The target is a DUF7689 domain-containing protein from Burkholderia.

Target sequence: MTFSDDEHRAVKGLFPSLADDTFKITSPRTHDYNCIAWAAGDQGNWWWPDGMNYWPDGLPLDDSIDNFVKAFEGLGYERCDSSGLEDGYEKVVIYAESSRTKHMARQLDDGCWTSKLGNLYDIRHGQPTDVDGQHYGKSQVFLRRPKANGA

Starting binder sequence: QTPAEEFKEFAKKNEDIEKVADFLIDLLESGHVSSDSEEKEEIFKAFKEFIKDLSPEEQDKVFLALEASP

Structure prediction before any mutation:
């Protein structure tokens, strides 16, 4: 799938820290799922703790970092200290501003990261801080879980 | 102060139009607003007044930021 230079420039305008050598648009625009769903591996739902979208049963309907940590602990994740690749593990990261969650990204097998940009594209980016800034706040809480065997 | 009045006040005080877009999303996701169609209508009226004086390039930036929100 091929995306125009204008589309790449528009995304780099939102996230000025995206680096040319690692940044790539990797999907068409879609409304089918958001960044949280994408981090969870779900391409069929929008996830948000608002009472209108999907959110795990038994968790609060608020955007606190801890609520998002708990949602992903329910998927087998645990907090960890870094963004680096660890053999046998996969990682996600929570972005926040003023203790309110703004975004999540998922680590790829080569140590790069992928983000779903709301109703826009999936992208690939080199490191979590590439999409830090005004829109998503700061990448700050990392979680890891064991990879499934043969995944 | 109503959510629509909060939006107008924030938009007046902030020259960074992308911050205004992010605030709109935060507001629409708060409390009763997500399920209150009359309050949503008032917020959208305030948003329309905000974008009406923006250049086409500025409008594109605002809409792109809204589309990128979680």
């Amino acid at each position: 799938m091929t995306f125009s230079d204008d589309e790449h420039r528009a995304v780099k305008g939102l996230f000025p820290s995206l680096a040319d050598d690692t940044f790539k648009i990797t999907s068409p625009r879609t409304h089918d799922y958001n960044c949280i769903a994408w981090a969870a591996g779900d391409q069929g739902n929008w996830w948000w703790p608002d009472g209108m979208n999907y959110w795990p049963d038994g968790l609060p309907l608020d955007d606190s970092i801890d609520n998002f940590v708990k949602a992903f602990e329910g998927l087998g994740y645990e907090r960890c200290d870094s963004s680096g690749l660890e053999d046998g593990y996969e990682k996600v990261v929570i972005y926040a501003e003023s203790s309110r969650t703004k975004h999540m990204a998922r680590q790829l097998d080569d140590g790069c990261w992928t983000s779903k940009l709301g109703n826009l594209y999936d992208i690939r980016h080199g490191q979590p801080t590439d999409v830090d800034g005004q829109h998503y706040g700061k990448s700050q809480v990392f979680l890891r879980r064991p990879k499934a065997n043969g995944a | 102060q109503t959510p629509a009045e909060e939006f107008k006040e924030f938009a007046k005080k902030n020259e960074d139009i992308e911050k205004v877009a992010d605030f709109l999303i935060d507001l629409l996701e708060s409390g009763h607003v997500s399920s209150d169609s009359e309050e949503k209508e008032e917020i959208f009226k305030a948003f329309k007044e905000f974008i009406k004086d923006l250049s086409p390039e500025e409008q594109d930036k605002v809409f792109l930021a809204l589309e990128a929100s979680p």

Every structure and binding outcome here is a computer prediction; none is measured in an experiment.

Problem: The starting binder is the first reference, and its Leu64 packs against the target's Ala10, Leu14 and Leu120. A mutant with alanine in place of Leu64 is predicted to bind about as well. True or false?

Solution: False; predicted binding is worse. The mutant has no reliable position on the target, so its contacts are unknown. Alanine is probably too short to fill this hydrophobic patch.

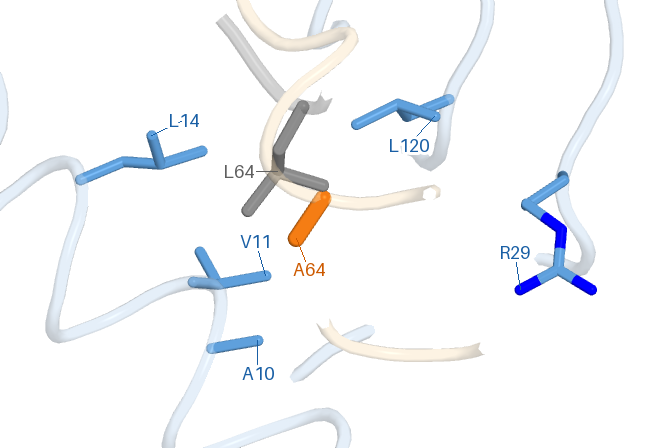
Alanine in place of Leu64 near the target's Ala10, Leu14 and Leu120, with the old side chain gray, the new one orange and target residues blue. Here and below, any dashes link polar atoms that lie close in one sampled model; the text counts only contacts that most of the models share.

Problem: The backbone of the binder's Ala68 hydrogen-bonds to the target's Tyr136. Is a gain, a loss or no change predicted with serine in place of Ala68?

Solution: A large predicted loss, with no trustworthy bound arrangement. Serine offers the same backbone groups, so the trouble may be a polar hydroxyl in a snug, largely nonpolar spot.

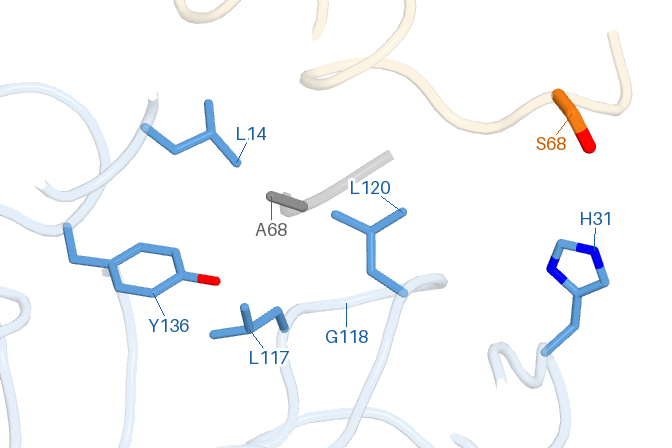
Serine in place of Ala68, overlaid on the reference's pose, near the target's Leu14, Leu117 and Tyr136.

Problem: The binder's Asp22 hydrogen-bonds to the target's His135 and rests against it. Is modelled binding tighter or looser with arginine in place of Asp22?

Solution: Looser, by prediction. Arg22 leaves His135 and bonds to the backbone of the target's Gln134. The binder's Glu18 also bonds to Gln134, while its Lys19 loses touch with that residue. A long, positive side chain seems a poor fit beside His135.

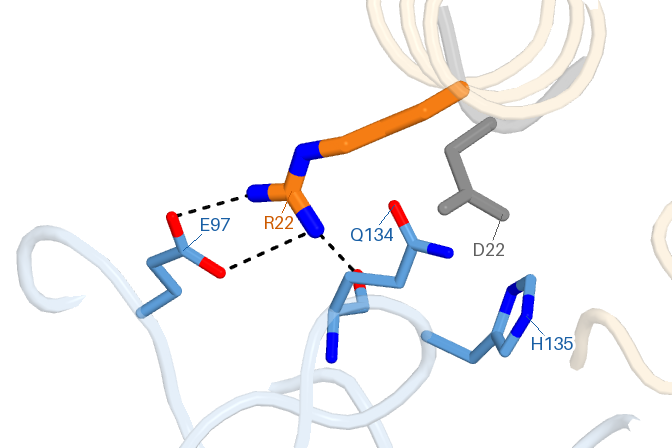
Arginine in place of Asp22, with the target's Glu97, Gln134 and His135.

Problem: Briefly, what should asparagine in place of Asp22, the partner of the target's His135, do to binding?

Solution: No real effect is predicted. Asn22 keeps both contacts with His135 and adds hydrogen bonds to Gln134. The binder's Glu18 switches its bond from His135 to Gln134, and Lys19 slips off Gln134. Asparagine has nearly aspartate's shape, so the charge appears dispensable.

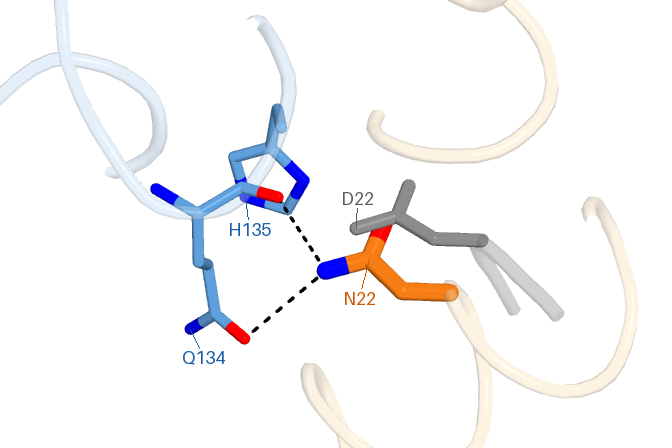
Asparagine in place of Asp22, beside the target's Gln134 and His135.

Problem: The binder's last residue, Pro70, lies against the target's Trp48 and Lys102. Arginine in place of Pro70 leaves predicted binding about equal. True or false?

Solution: False; the mutant is predicted to bind better and becomes the reference. Arg70 packs against the target's Trp46 and Trp48, and its backbone hydrogen-bonds to Asn34 and to the backbone of Cys35. Two things may help: arginine has the backbone NH that proline lacks, and its long side chain suits aromatic faces.

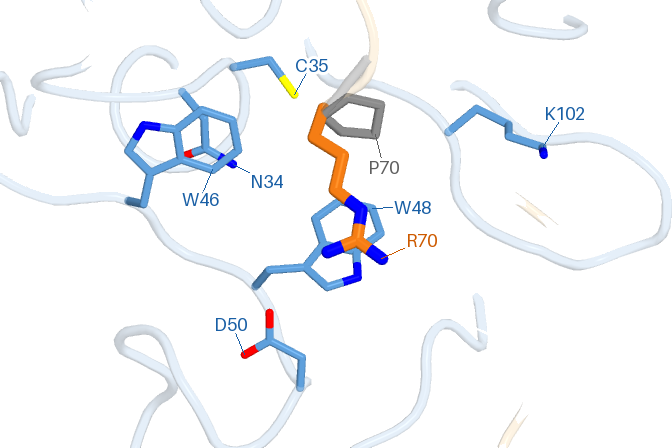
Arginine in place of Pro70, among the target's Asn34, Cys35, Trp46 and Trp48.

Problem: Ser30, in a binder loop, has no lasting contact with the target. Does asparagine in place of Ser30 bring a predicted gain, a loss or no change?

Solution: Essentially no change is predicted. Asn30 also stays clear of the target, which likely explains the indifference. The reference keeps serine.

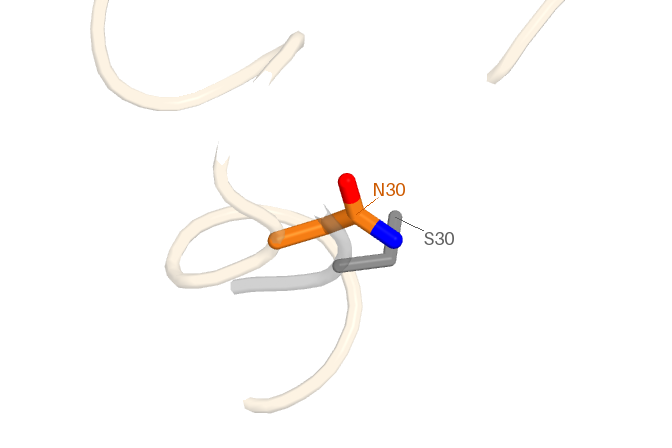
Asparagine in place of Ser30, with no target residue near enough to draw.

Problem: The binder's Lys19 leans on the target's Gln134, and Asp22 bonds to His135. Is computed binding tighter or looser with arginine in place of Lys19 and serine in place of Asp22?

Solution: Looser, as computed. Both new residues only graze the target, although the binder's Glu18 gains a hydrogen bond to Gln134. Serine may be too short to cover His135, but neither change is tested alone.

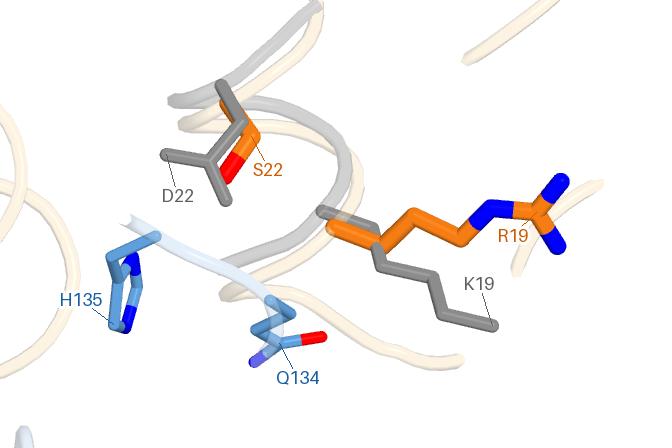
Arginine in place of Lys19 and serine in place of Asp22, near the target's Gln134 and His135.

Problem: In short, how should leucine in place of Asp22, which both packs and bonds with the target's His135, affect binding?

Solution: Hardly at all, by prediction, so aspartate stays. Leu22 packs against Gln134 and His135 without a hydrogen bond. The binder's Lys19 leaves Gln134, and its Glu67 meets the target's Asn119. Leucine branches at the same carbon as aspartate and asparagine, suggesting that shape matters more here than polarity.

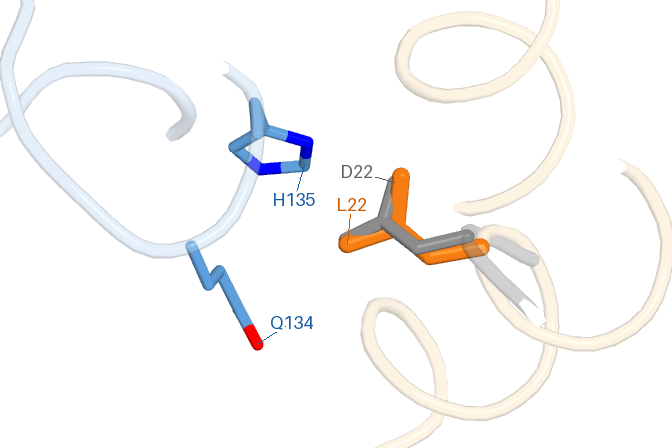
Leucine in place of Asp22, beside the target's Gln134 and His135.

Problem: Neither Glu29 nor His32 of the binder touches the target consistently. With phenylalanine in place of Glu29 and glutamate in place of His32, predicted binding matches the reference. True or false?

Solution: False; predicted binding improves, and the new reference carries both changes. Phe29 packs against the target's Trp46 and Trp48, while Glu32 makes no steady contact. Nearby, the binder's Ser34 now touches the target's Asp50 and bonds to its backbone, and Ser35 meets Met52. Aromatic packing is a plausible contributor, but the two changes cannot be credited separately.

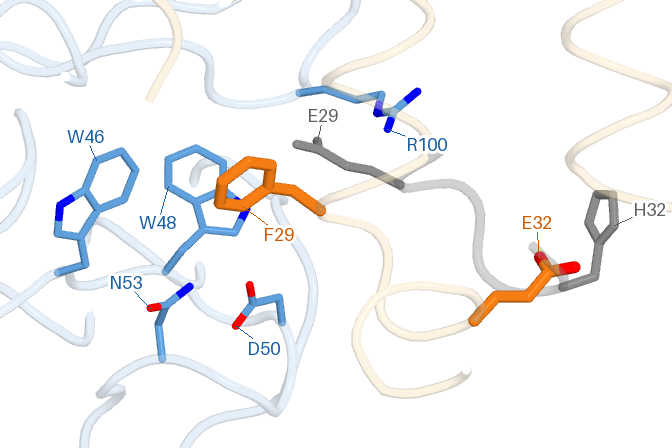
Phenylalanine in place of Glu29 and glutamate in place of His32, with the target's Trp46, Trp48 and Asp50.

Problem: The binder's Asp16 brushes the target's Gln134, and the backbone of Ala68 now bonds to both Gly118 and Tyr136. Is a gain, a loss or no change expected with asparagine in place of Asp16 and glycine in place of Ala68?

Solution: A large loss is expected, and the binder cannot be placed with confidence. Glycine removes a methyl group and tends to loosen helices, which could unsettle those backbone bonds. That fits the earlier sensitivity of position 68, though Asn16 may share the blame.

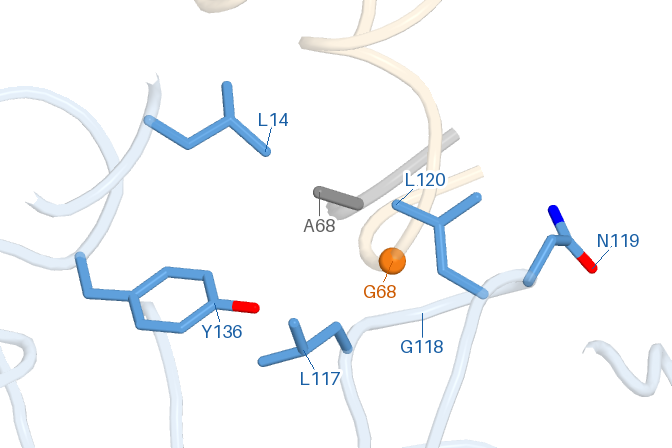
Glycine in place of Ala68, overlaid on the reference's pose, near the target's Gly118, Leu120 and Tyr136.

Problem: The binder's Glu67 packs against the target's Leu120 and makes a backbone-to-backbone hydrogen bond with Asn119. Is modelled binding tighter or looser with glutamine in place of Glu67?

Solution: Neither, really, in the model. Gln67 preserves both contacts, presumably because neither needs a charge. Glutamate stays in the reference.

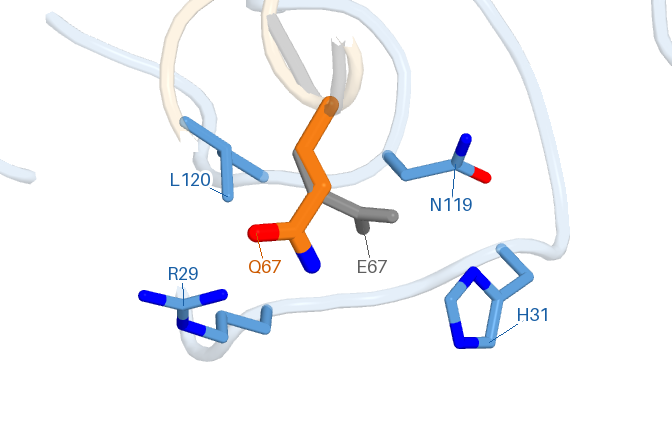
Glutamine in place of Glu67, near the target's Arg29, Asn119 and Leu120.

Problem: The binder's Ser34 bonds to the backbone of the target's Asp50 and touches Asp50 and Met52. Briefly, what should leucine in place of Ser34 do to binding?

Solution: It impairs predicted binding severely. Leu34 touches both residues but cannot make the hydrogen bond. The binder's Phe29 also loses both tryptophans, and Ser35 loses Met52. The extra bulk may push this whole stretch out of position.

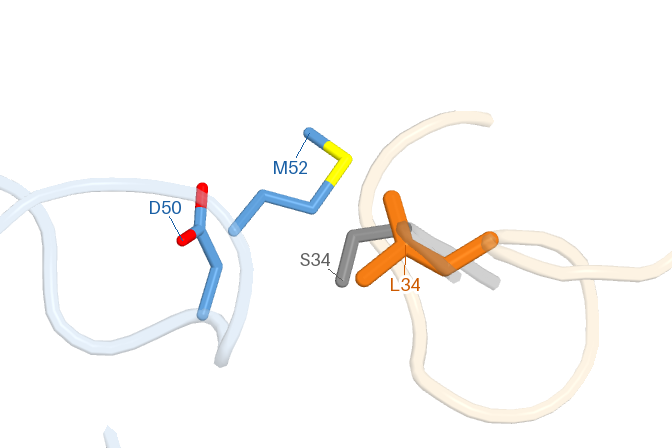
Leucine in place of Ser34, beside the target's Asp50 and Met52.

Problem: Tyrosine in place of Ser34, the residue bonded to the target's Asp50 backbone, gives about the same predicted binding as the reference. True or false?

Solution: False; it is predicted to bind worse, though less drastically than leucine. Tyr34 touches Asp50 and Met52 without the hydrogen bond, while the binder's Phe29 loses Trp46 and Ser35 loses Met52. A hydroxyl apparently helps only on a side chain short enough to position it.

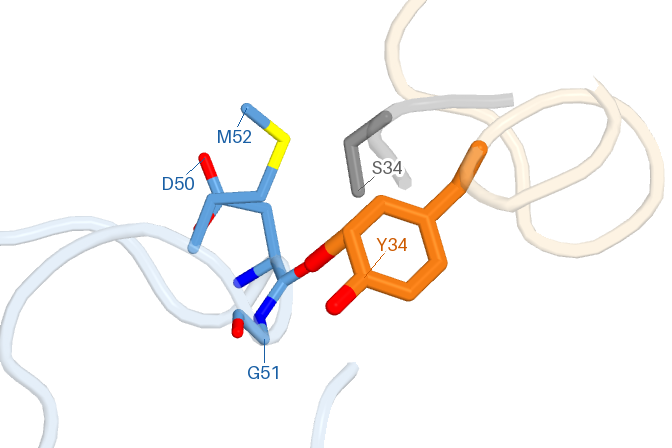
Tyrosine in place of Ser34, beside the target's Asp50, Gly51 and Met52.

Problem: The binder's Asp22 still packs and bonds with the target's His135. Does glutamine in place of Asp22 mean a predicted gain, a loss or no change?

Solution: A large predicted loss. Gln22 packs against Gln134 and His135 with no hydrogen bond. The binder's Phe29 leaves both tryptophans and Ser34 loses its bond to Asp50, although Ala68 gains contact with the target's Leu117 and Arg70 a salt bridge to Asp50. Leucine is tolerated without the His135 bond, so glutamine's extra length may be shifting the binder. The local contacts alone do not explain so large a drop.

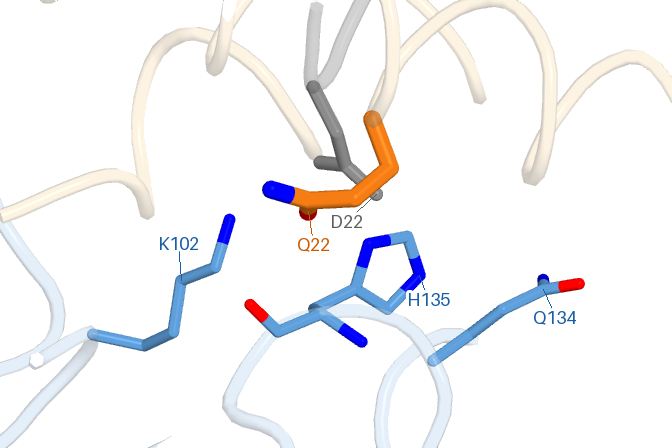
Glutamine in place of Asp22, with the target's Lys102, Gln134 and His135.

Problem: Gly31, in the binder's loop, only skims the target's Asp50. Is computed binding tighter or looser with proline in place of Gly31?

Solution: Tighter, as computed, and this mutant becomes the reference. Pro31 packs against the target's Asp50 and Leu61, and the binder's Ser34 now bonds to the Asp50 side chain instead of its backbone. Proline adds a compact nonpolar surface and probably stiffens the loop in a useful shape.

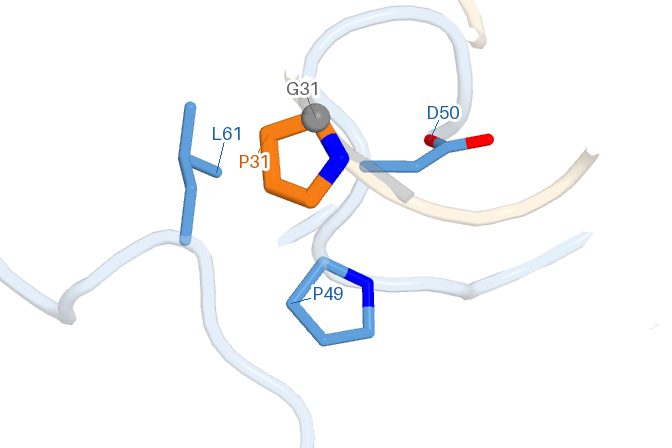
Proline in place of Gly31, near the target's Pro49, Asp50 and Leu61.

Problem: The binder's Ser35 rests against the target's Met52. How should valine in place of Ser35 affect binding?

Solution: Predicted binding falls sharply. Val35 has no stable target contact, and the neighboring Ser34 loses both its bond and its packing with Asp50. Valine might seem a natural partner for methionine, but its branched side chain may distort the loop.

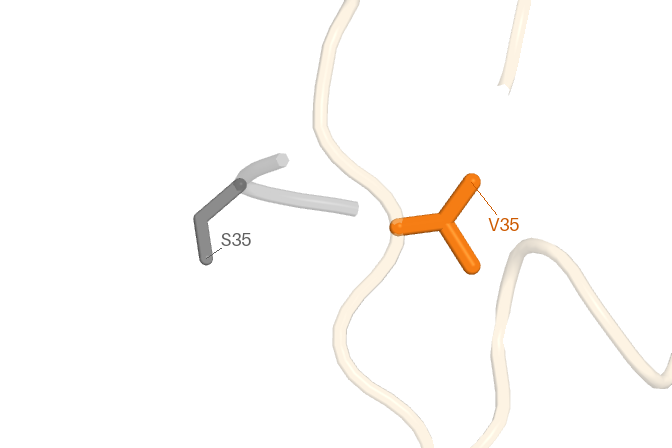
Valine in place of Ser35, with the reference overlaid on the mutant's pose and no target residue near enough to draw.

Problem: The binder's Glu67 now forms a salt bridge with the target's Arg29, besides touching Leu120 and bonding to the Asn119 backbone. Glycine in place of Glu67 leaves predicted binding about equal. True or false?

Solution: True, about equal by prediction, and the reference stands. Gly67 loses the salt bridge and the packing but keeps the backbone bond. Together with the glutamine mutant, this suggests the side chain contributes little.

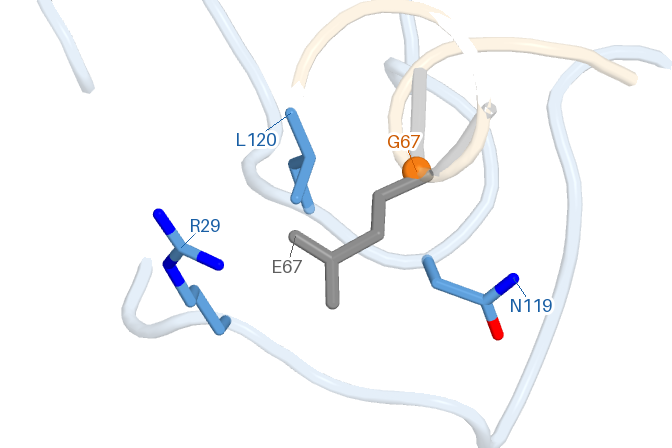
Glycine in place of Glu67, near the target's Arg29, Asn119 and Leu120.

Problem: The binder's Pro31 sits against the target's Asp50 and Leu61. Is a gain, a loss or no change predicted with phenylalanine in place of Pro31?

Solution: A predicted loss. Phe31 finds no steady contact, Ser34 leaves Asp50, and Phe29 trades the target's Trp46 for Pro49. New contacts between the binder's Asp26 and the target's Arg100 do not compensate. Proline's compact, rigid ring seems to matter more than nonpolar bulk.

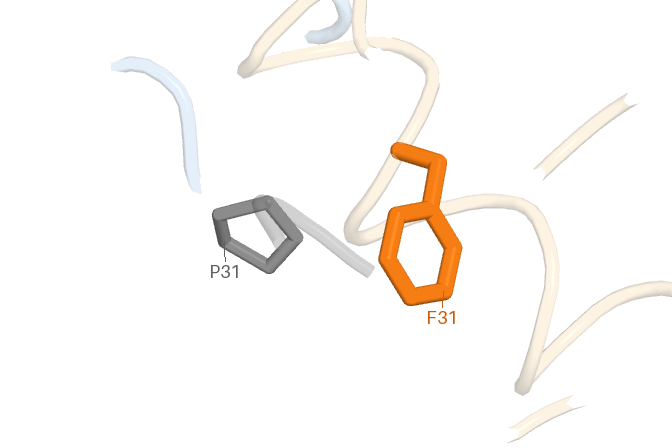
Phenylalanine in place of Pro31, with the reference overlaid on the mutant's pose and no target residue near enough to draw.

The best design overall has phenylalanine in place of Glu29, proline in place of Gly31, glutamate in place of His32 and arginine in place of Pro70. It is predicted to bind far better than the starting binder, with a confidently modelled interface.

Final binder sequence: QTPAEEFKEFAKKNEDIEKVADFLIDLLFSPEVSSDSEEKEEIFKAFKEFIKDLSPEEQDKVFLALEASR

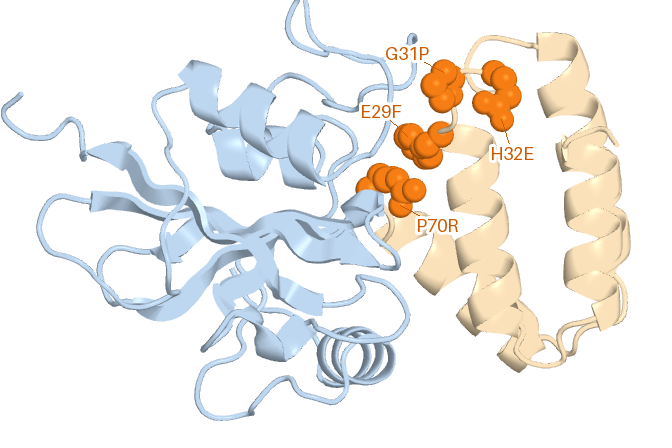
The final complex, with the target pale blue, the binder pale orange and the side chains that differ from the start as orange spheres.

The predictions favor a binder with leucine at 64 to fill the target's Ala10, Leu14 and Leu120 patch, and alanine at 68, whose backbone bonds to Gly118 and Tyr136. Position 67 supplies a backbone bond to Asn119 and tolerates different side chains. Arginine at 70 packs on the target's Trp48 and bonds through its backbone to Asn34 and Cys35, despite lying near the like-charged Lys102. Phenylalanine at 29, tested only together with Glu32, covers Trp46 and Trp48.

Along the target's Asp50, Met52 and Leu61, the predictions favor a compact binder loop with proline at 31 and serines at 34 and 35. Beside His135, position 22 does best with aspartate or the similarly shaped asparagine or leucine. The binder's Glu18 also bonds to His135, and its Asp26 pairs with Lys102, though neither is varied. The changes to avoid are alanine at 64, serine and probably glycine at 68, long side chains at 22, and bulky or branched ones at 31, 34 and 35.